# Fitting an antibody Fv to an acidic face of a hydrogenase

An acid-rich surface poses a chemical problem: carboxylates give up water reluctantly, so a binder that covers them must offer hydrogen bonds or positive charge in return. This hydrogenase site was largely helical, with acidic side chains beside a hydrophobic patch and a basic edge. All structures and binding effects here were computed, and none was measured experimentally.

Target: MAEYVKKIGVIAYIRKEAKEAQSAFEELGGESGIIAEAYEDLASELEDFPAAEVAPVRHGRWEEADWVEPDYSGFELIRTPKAAWRCSRCCNCFKKELLWKDNYCPNCGARMDGAE

Starting Fv, the first reference: VH: EVQLQESGPSLVKPSQTLSLTCSVTGDSVSTRRWSWIRKFPGNKLEYMGYIDYDGDTYYHPSLKSRISITRDTSKNQHYLQLSSVTTEDTATYYCANEHRNYWGEGTLVTVSA VL: DIVLTQSPATLSVTPGDSVSLSCRASQSIYNGLHWYQQKSHESPRLLIKYASQSLSGIPSRFSGSGSGTDFTLSINSVETEDFGMYFCQQRFAGLKTFGGGTKLEIK

Predicted complex (target, then binder):
């Protein structure tokens, strides 16, 4: 699985390192001056790197719930206790016999690992 | 396709203020260091100064009393002002981003009575 | 200020010759030197970064060497499009000052 970082955060880190190298140069001289320049150059180049198009991963868990459906006539609701799995993220319900605690919610795509 | 374009008057009288604009397209003026560099008759280059991504400026010591570099992020432009000019300020003026090696075409400014 | 002294001031050559241009710094700048070419009515063009780093799109006949205070730009087999001004620039400290330039001209 590919790993991603926030581009603006990486650039800010490099610019911080550039300022620290510049400060070391002003205090002590030496190679820190060229190091500061190299960090500024790198930060500037990264500004041009294309950003990947990504979305945050959503997380959820399966919760036991009642299954509710219309009766044969359509005028009443039948409640079958503990016959469904409900997604904790989107609240959609699925019959237990049609769903075996899938890794992802079929309705909203949340990863069903319980992490938050 | 970053492009830099200098604009302003080509003739300035002694003692006046030289004012130039650098228009930037294809890049953001607020995220980079932008420099002004000039070339004198006789082919000598002088690094005049820059404005950094955070708005801080740095100027050549010999120009510090009469130079100002500013920017307008809403217009995506940066500016050079050089006050109290003399005929020795006659030069071709470039705006640049050296880290990315972007240069404007340059504009000749003649200081003459 | 760091002073860069370029020599010779003018270098007259025939296409096909190989040449070396010198840049000397008034103090050590480590590898913090760039080389530029500027032809008439053009903007400067970066040839070499950090004394010796090649750049994409620059002919391989251009190379740089040196560190500390003494730097050299070499052009192997000069071509007719190479005539013009050559500048060194220090990238080590303060404002990034330029040398006085070397004019490369046809003999």
């Amino acid at each position: 699985m590919a790993e991603y970082v926030k581009k603006i955060g990486v650039i800010a880190y490099i610019r911080k390192e550039a300022k620290e190298a510049q400060s070391a140069f002003e205090e002590l001289g030496g190679e820190s001056g060229i190091i500061a320049e190299a960090y500024e150059d790198l930060a500037s180049e990264l500004e041009d790197f294309p950003a990947a198009e990504v979305a945050p991963v959503r997380h959820g868990r399966w919760e036991e719930a009642d299954w509710v459906e219309p009766d044969y006539s359509g005028f009443e609701l039948i409640r079958t206790p503990k016959a469904a799995w409900r997604c904790s993220r989107c609240c959609n319900c699925f019959k237990k016999e049609l769903l075996w605690k899938d890794n992802y919610c079929p309705n909203c795509g949340a990863r069903m690992d319980g992490a938050e | 396709e970053v492009q830099l374009q200098e604009s302003g008057p080509s003739l300035v009288k002694p003692s006046q203020t030289l004012s130039l604009t650098c228009s930037v397209t294809g890049d953001s003026v607020s995220t980079r260091r932008w420099s002004w560099i000039r070339k004198f008759p006789g082919n000598k280059l002088e690094y005049m100064g820059y404005i950094d991504y955070d708005g801080d400026t740095y100027y050549h010591p010999s120009l510090k009393s009469r130079i100002s570099i500013t920017r307008d992020t809403s217009k995506n432009q940066h500016y050079l002002q050089l006050s109290s000019v003399t005929t020795e300020d006659t030069a071709t003026y470039y705006c640049a981003n050296e880290h990315r090696n972007y240069w404007g075409e340059g504009t000749l400014v003649t200081v003459s009575a | 200020d760091i002073v860069l002294t370029q020599s010779p001031a003018t270098l007259s050559v025939t296409p096909g010759d190989s040449v070396s241009l010198s840049c000397r710094a008034s103090q050590s700048i480590y590898n913090g030197l760039h080389w530029y070419q500027q032809k008439s009515h053009e903007s400067p063009r970066l040839l070499i970064k950090y004394a010796s780093q090649s750049l994409s799109g620059i002919p391989s006949r251009f190379s740089g060497s040196g560190s500390g205070t003494d730097f050299t730009l070499s052009i192997n087999s000069v071509e007719t499009e190479d005539f013009g001004m050559y500048f060194c620039q220090q990238r080590f400290a303060g404002l990034k000052t330029f040398g006085g330039g070397t004019k490369l001209e046809i003999k």

Numbering is sequential along each chain. Antibody residues carry VH or VL, and all others belong to the target. Each trial was compared with the reference, the best design up to that point.

## Trial 1: VH H99P and VL Y50L

VH H99 hydrogen-bonded to E37 and lay against E40, D41 and S44, while VL Y50 touched I34 and E37 and hydrogen-bonded to D41. The pair of replacements ranked about level, and the reference stayed. Neither new residue held a steady contact. A new salt bridge from VL K49 to E45 may have helped compensate.

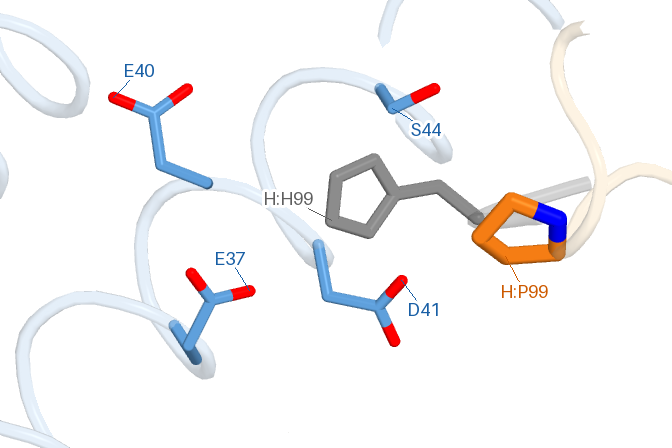
VH H99P near target E37, E40, D41 and S44, with the old side chain gray, the new one orange and the target blue. Only one of the repeated predictions is pictured each time, with dashes for its possible hydrogen bonds; the text follows the consensus of the predictions, so the two can differ.

## Trial 2: VH Y53S and VL Y50L

VH Y53 rested on R15, and VL Y50 spanned I34, E37 and D41. This combination ranked worse and was dropped. The serine hydrogen-bonded to R15, but the leucine only grazed I34. Losing both aromatic rings may have cost more than the new bond returned.

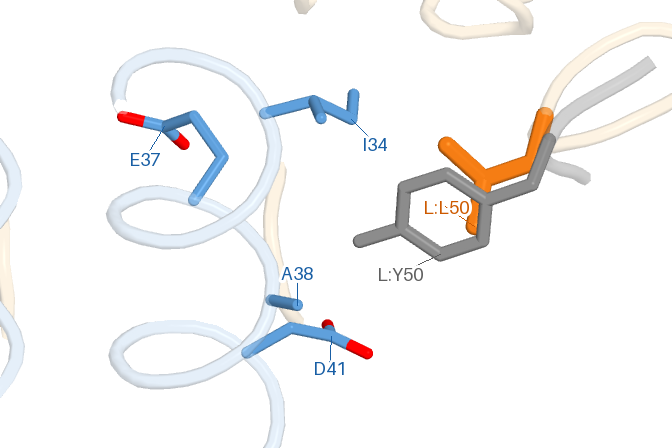
VL Y50L beside target I34, E37, A38 and D41.

## Trial 3: VH Y53R+R100S and VL Y30S+F92Y

VH Y53 contacted R15, and VH R100 formed a salt bridge with D48. VL Y30 covered G30 and E31, and VL F92 covered F25 and G30. The result was a predicted loss and was discarded. No reliable binding geometry emerged, so contacts could not explain it.

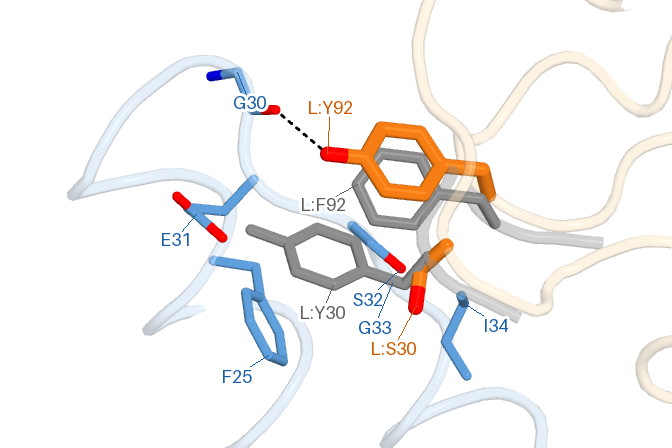
VL Y30S+F92Y with target F25 and G30 through I34.

## Trial 4: VH R32H+R100K and VL N31Y+G32S

Both VH arginines paired with D48 and contacted S44, whereas VL N31 and VL G32 only brushed I34. The modelled interface deteriorated, leaving the reference in place. VH K100 kept the salt bridge, VH H32 met E47 and VL Y31 settled on I34. However, VL K49 lost its bridge to D41 and VL Y50 left I34, which perhaps outweighed the gains.

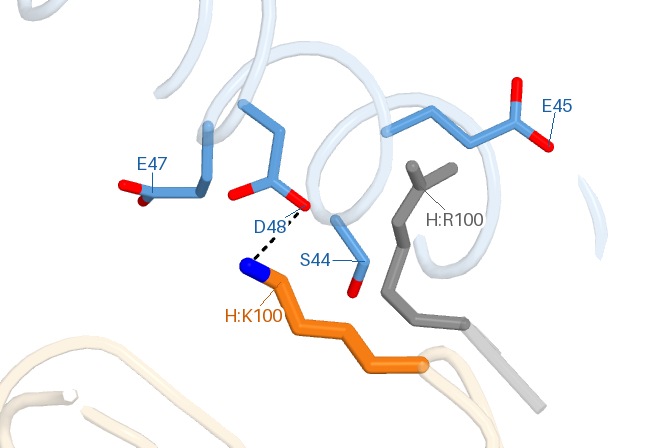
VH R100K near target S44, E45, E47 and D48.

## Trial 5: VH R32H

VH R32 hydrogen-bonded to the side chain and backbone of S44, besides pairing with D48. Histidine alone was predicted to boost binding, and this design became the reference. The ring lay against S44 and E47 and hydrogen-bonded to D48, while VH T31 gained contact with E47. With VH R100 already supplying charge to D48, a compact polar ring probably fitted better than another arginine.

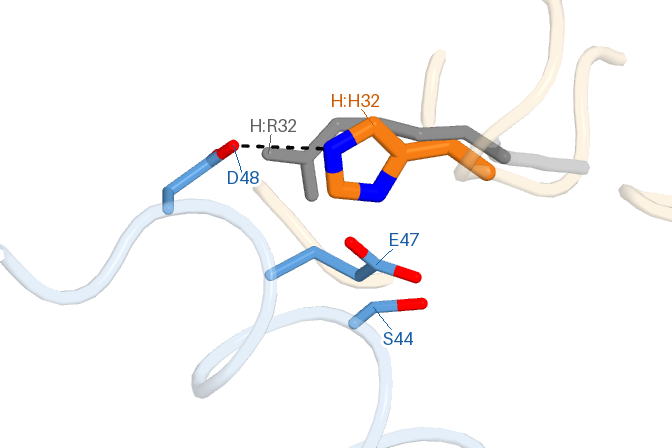
VH R32H among target S44, E47 and D48.

## Trial 6: VL K96M

VL K96 had only marginal contact with E37 in this reference. Methionine left predicted binding essentially unchanged and was not adopted. It made no lasting target contact, suggesting that the lysine's charge contributed little in this setting.

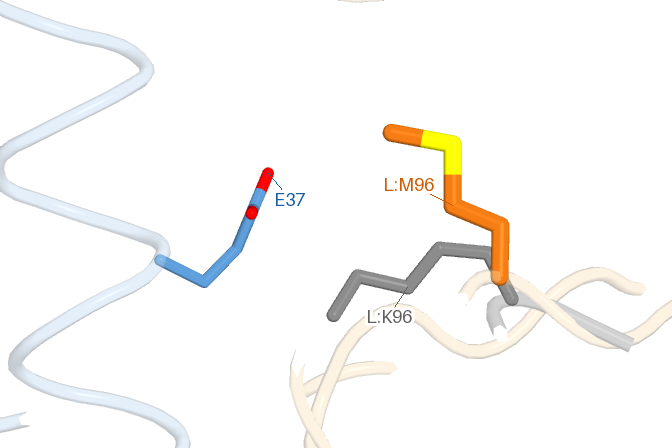
VL K96M near target E37.

## Trial 7: VH T57I and VL Y30L+N31Y+A93S

VH T57 had no steady target contact. VL Y30 lay on G30 and E31, VL N31 skimmed I34, and VL A93 touched F25. Together, the replacements were expected to enhance affinity, and all were carried forward.

VL L30 and VL Y31 both packed against E31 and I34, and the tyrosine also hydrogen-bonded to E31. VL S93 stayed on F25, while VH I57 remained unengaged. Covering the hydrophobic isoleucine while satisfying the neighboring acid plausibly helped, although no replacement was isolated and VL N31Y had also appeared in trial 4's losing set.

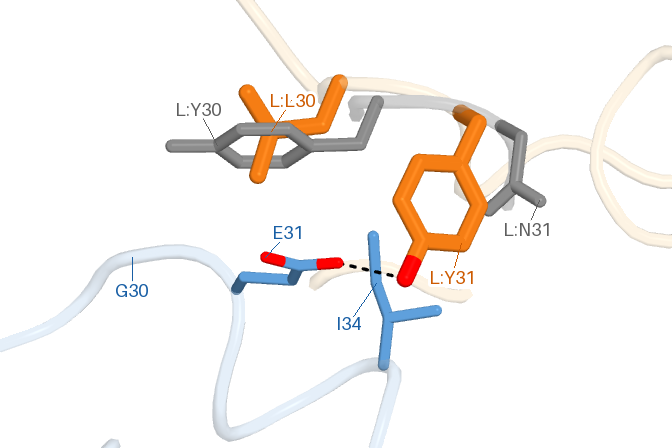
VL Y30L+N31Y against target G30, E31 and I34.

## Trial 8: VH D27Y+R100G and VL L30Y+G32S

VH D27 sat near the like-charged D48, which VH R100 bridged. VL L30 contacted E31 and I34, and VL G32 grazed I34. The design ranked far worse and was set aside. Its placement was too uncertain to interpret, though glycine could not have preserved the salt bridge.

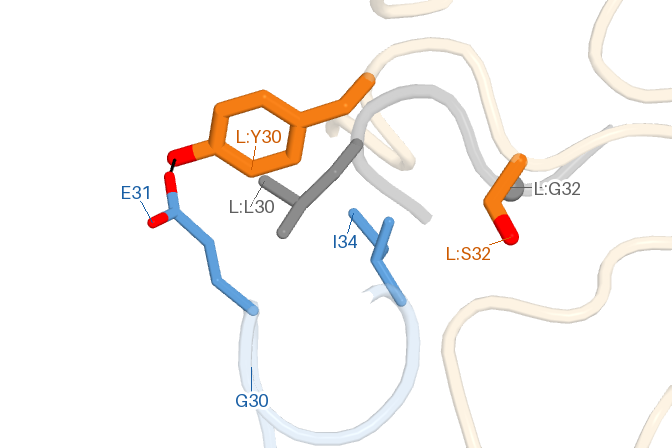
VL L30Y+G32S near target G30, E31 and I34.

## Trial 9: VH T31I

VH T31 touched E47 and hydrogen-bonded to R15 through its backbone. Isoleucine brought no clear predicted change, so threonine stayed. Both contacts persisted, suggesting that the hydroxyl was dispensable.

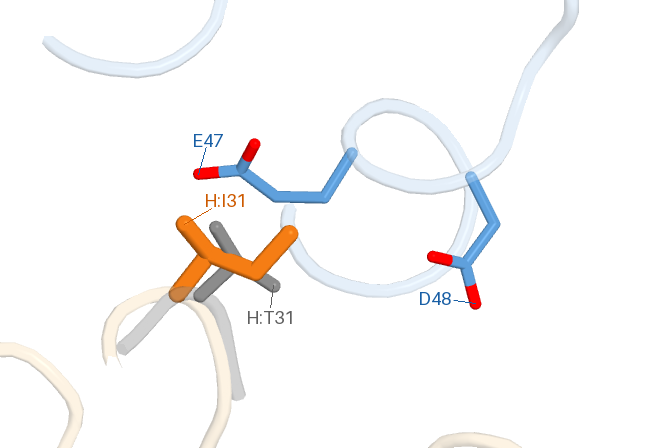
VH T31I beside target E47 and D48.

## Trial 10: VH D27P and VL I29R+L30V+Y50M

VH D27 neighbored D48, VL I29 brushed I34, and VL L30 covered E31 and I34. VL Y50 lay across I34, E37 and A38, hydrogen-bonding to D41 and the A38 backbone. These replacements were predicted to diminish binding and were not kept. Proline removed the charge clash, but none of the new VL residues held the target, and VL Y31 lost its bond to E31. Weaker coverage around I34 was a likely cause.

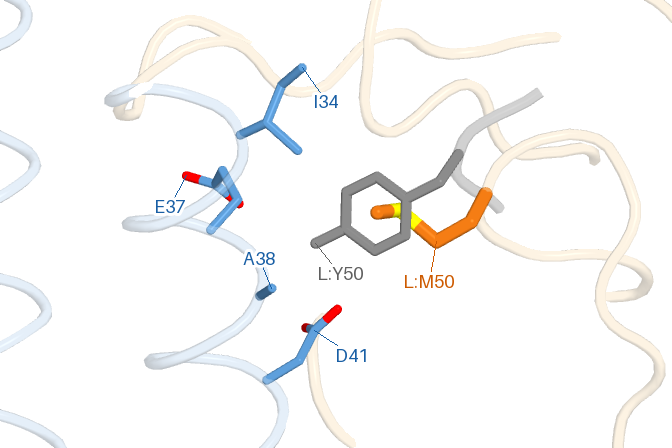
VL Y50M near target I34, E37, A38 and D41.

## Trial 11: VH T31V+E98L

VH T31 contacted R15 and E47, while VH E98 placed its negative charge near E37. The modelled interface improved, making this the new reference. Valine preserved the threonine's contacts, and leucine made no steady ones. VH H99 gained packing against E37, although VH R33 lost a bridge to it. Relief of acid-to-acid repulsion was the likeliest explanation, but neither replacement was tested alone.

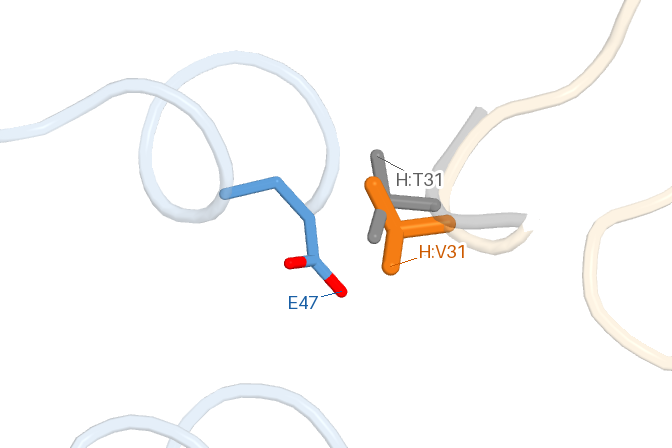
VH T31V beside target E47.

## Trial 12: VH R33I+Y53Q+D56A and VL Y50F

VH R33 paired with E40, VH Y53 rested on R15, and VH D56 skimmed K19. VL Y50 hydrogen-bonded to A38 and D41. A large predicted loss ruled this set out. No dependable complex was obtained, though removing both a positive charge and a hydroxyl may have left target acids without partners.

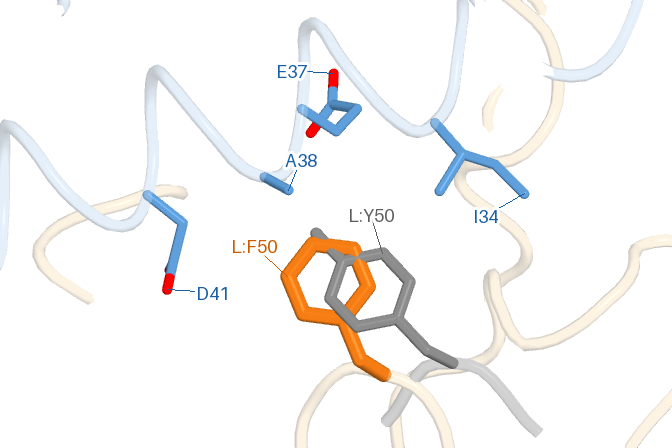
VL Y50F near target I34, E37, A38 and D41.

## Trial 13: VH Y53H and VL F92M

VH Y53 lay on R15, and VL F92 covered F25, G30 and I34. The ranking hardly moved, and the reference was retained. Histidine stayed on R15, methionine held only I34, and VH R33 switched its bridge from E40 to E37. The contacts did not explain why reduced coverage was tolerated.

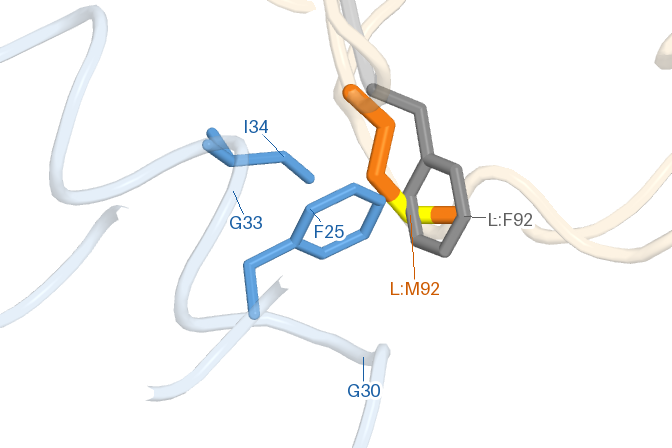
VL F92M with target F25, G30, G33 and I34.

## Trial 14: VH D56N

VH D56 barely reached K19. Asparagine was neutral for predicted affinity and was not carried forward. It had no stable contact, consistent with a peripheral position.

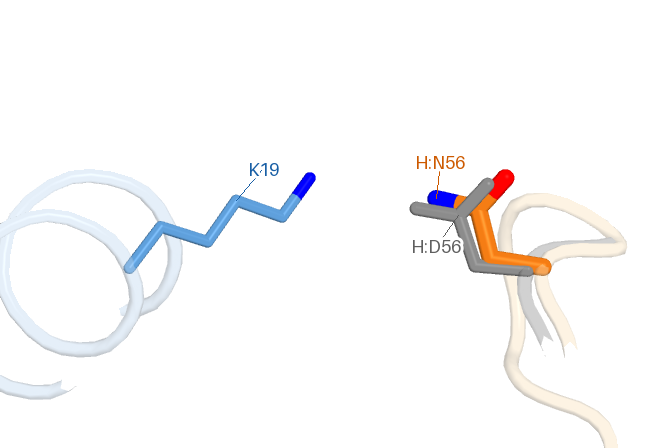
VH D56N near target K19.

## Trial 15: VH Y53F+R100L and VL Y31N+K96Y

VH Y53 touched R15, and VL Y31 hydrogen-bonded to E31 while covering I34. VH R100 and VL K96 bridged D48 and E37, respectively. The set was expected to reduce affinity sharply and was rejected.

Phenylalanine contacted R15 and K19, and the new tyrosine hydrogen-bonded to E37. However, leucine kept S44 and E45 without engaging D48, asparagine merely grazed I34, and VH R33 left E40 for E37. The lost charge pairing and thinner packing probably added up.

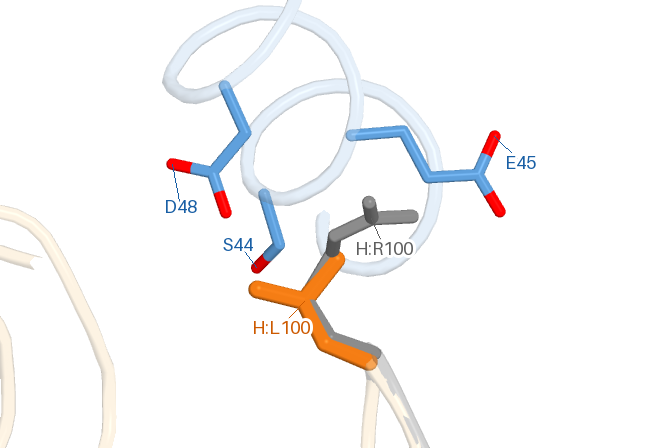
VH R100L beside target S44, E45 and D48.

## The resulting design

The best design came from trial 11 and carried VH T31V+R32H+T57I+E98L and VL Y30L+N31Y+A93S. It ranked far better than the start, with moderate confidence in its modelled interface.

Final Fv: VH: EVQLQESGPSLVKPSQTLSLTCSVTGDSVSVHRWSWIRKFPGNKLEYMGYIDYDGDIYYHPSLKSRISITRDTSKNQHYLQLSSVTTEDTATYYCANLHRNYWGEGTLVTVSA VL: DIVLTQSPATLSVTPGDSVSLSCRASQSILYGLHWYQQKSHESPRLLIKYASQSLSGIPSRFSGSGSGTDFTLSINSVETEDFGMYFCQQRFSGLKTFGGGTKLEIK

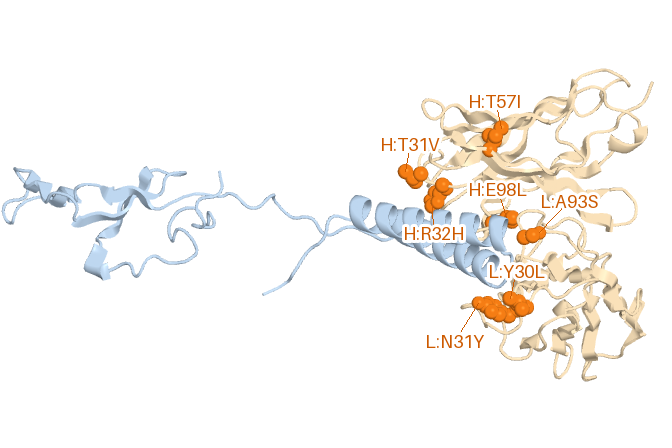
The final complex, with the target pale blue, the Fv pale orange and side chains differing from the start as orange spheres.

## What this target wants

Along the acidic helix, the predictions favored positive charges and hydrogen-bond donors: VH R100 and VH H32 at D48, VH R33 at E40, VL R91 at E37, and VH H99 and VL Y50 at D41. Histidine at VH 32 was the only individually demonstrated predicted gain. Every set replacing VH R100 ranked worse, though always with other changes present.

Around F25 and I34, the predictions favored nonpolar coverage by VL L30, VL Y31 and VL F92, with the tyrosine hydroxyl serving E31. At the basic edge, the best design kept VH Y53 and the VH V31 backbone on R15, and VH D54 paired with K19.

The models argued for avoiding an acid at VH 98, near E37, and for not stripping several rings or charge partners at once. More positive charge was not automatically better: it appeared to matter where it could reach an acid that needed a partner.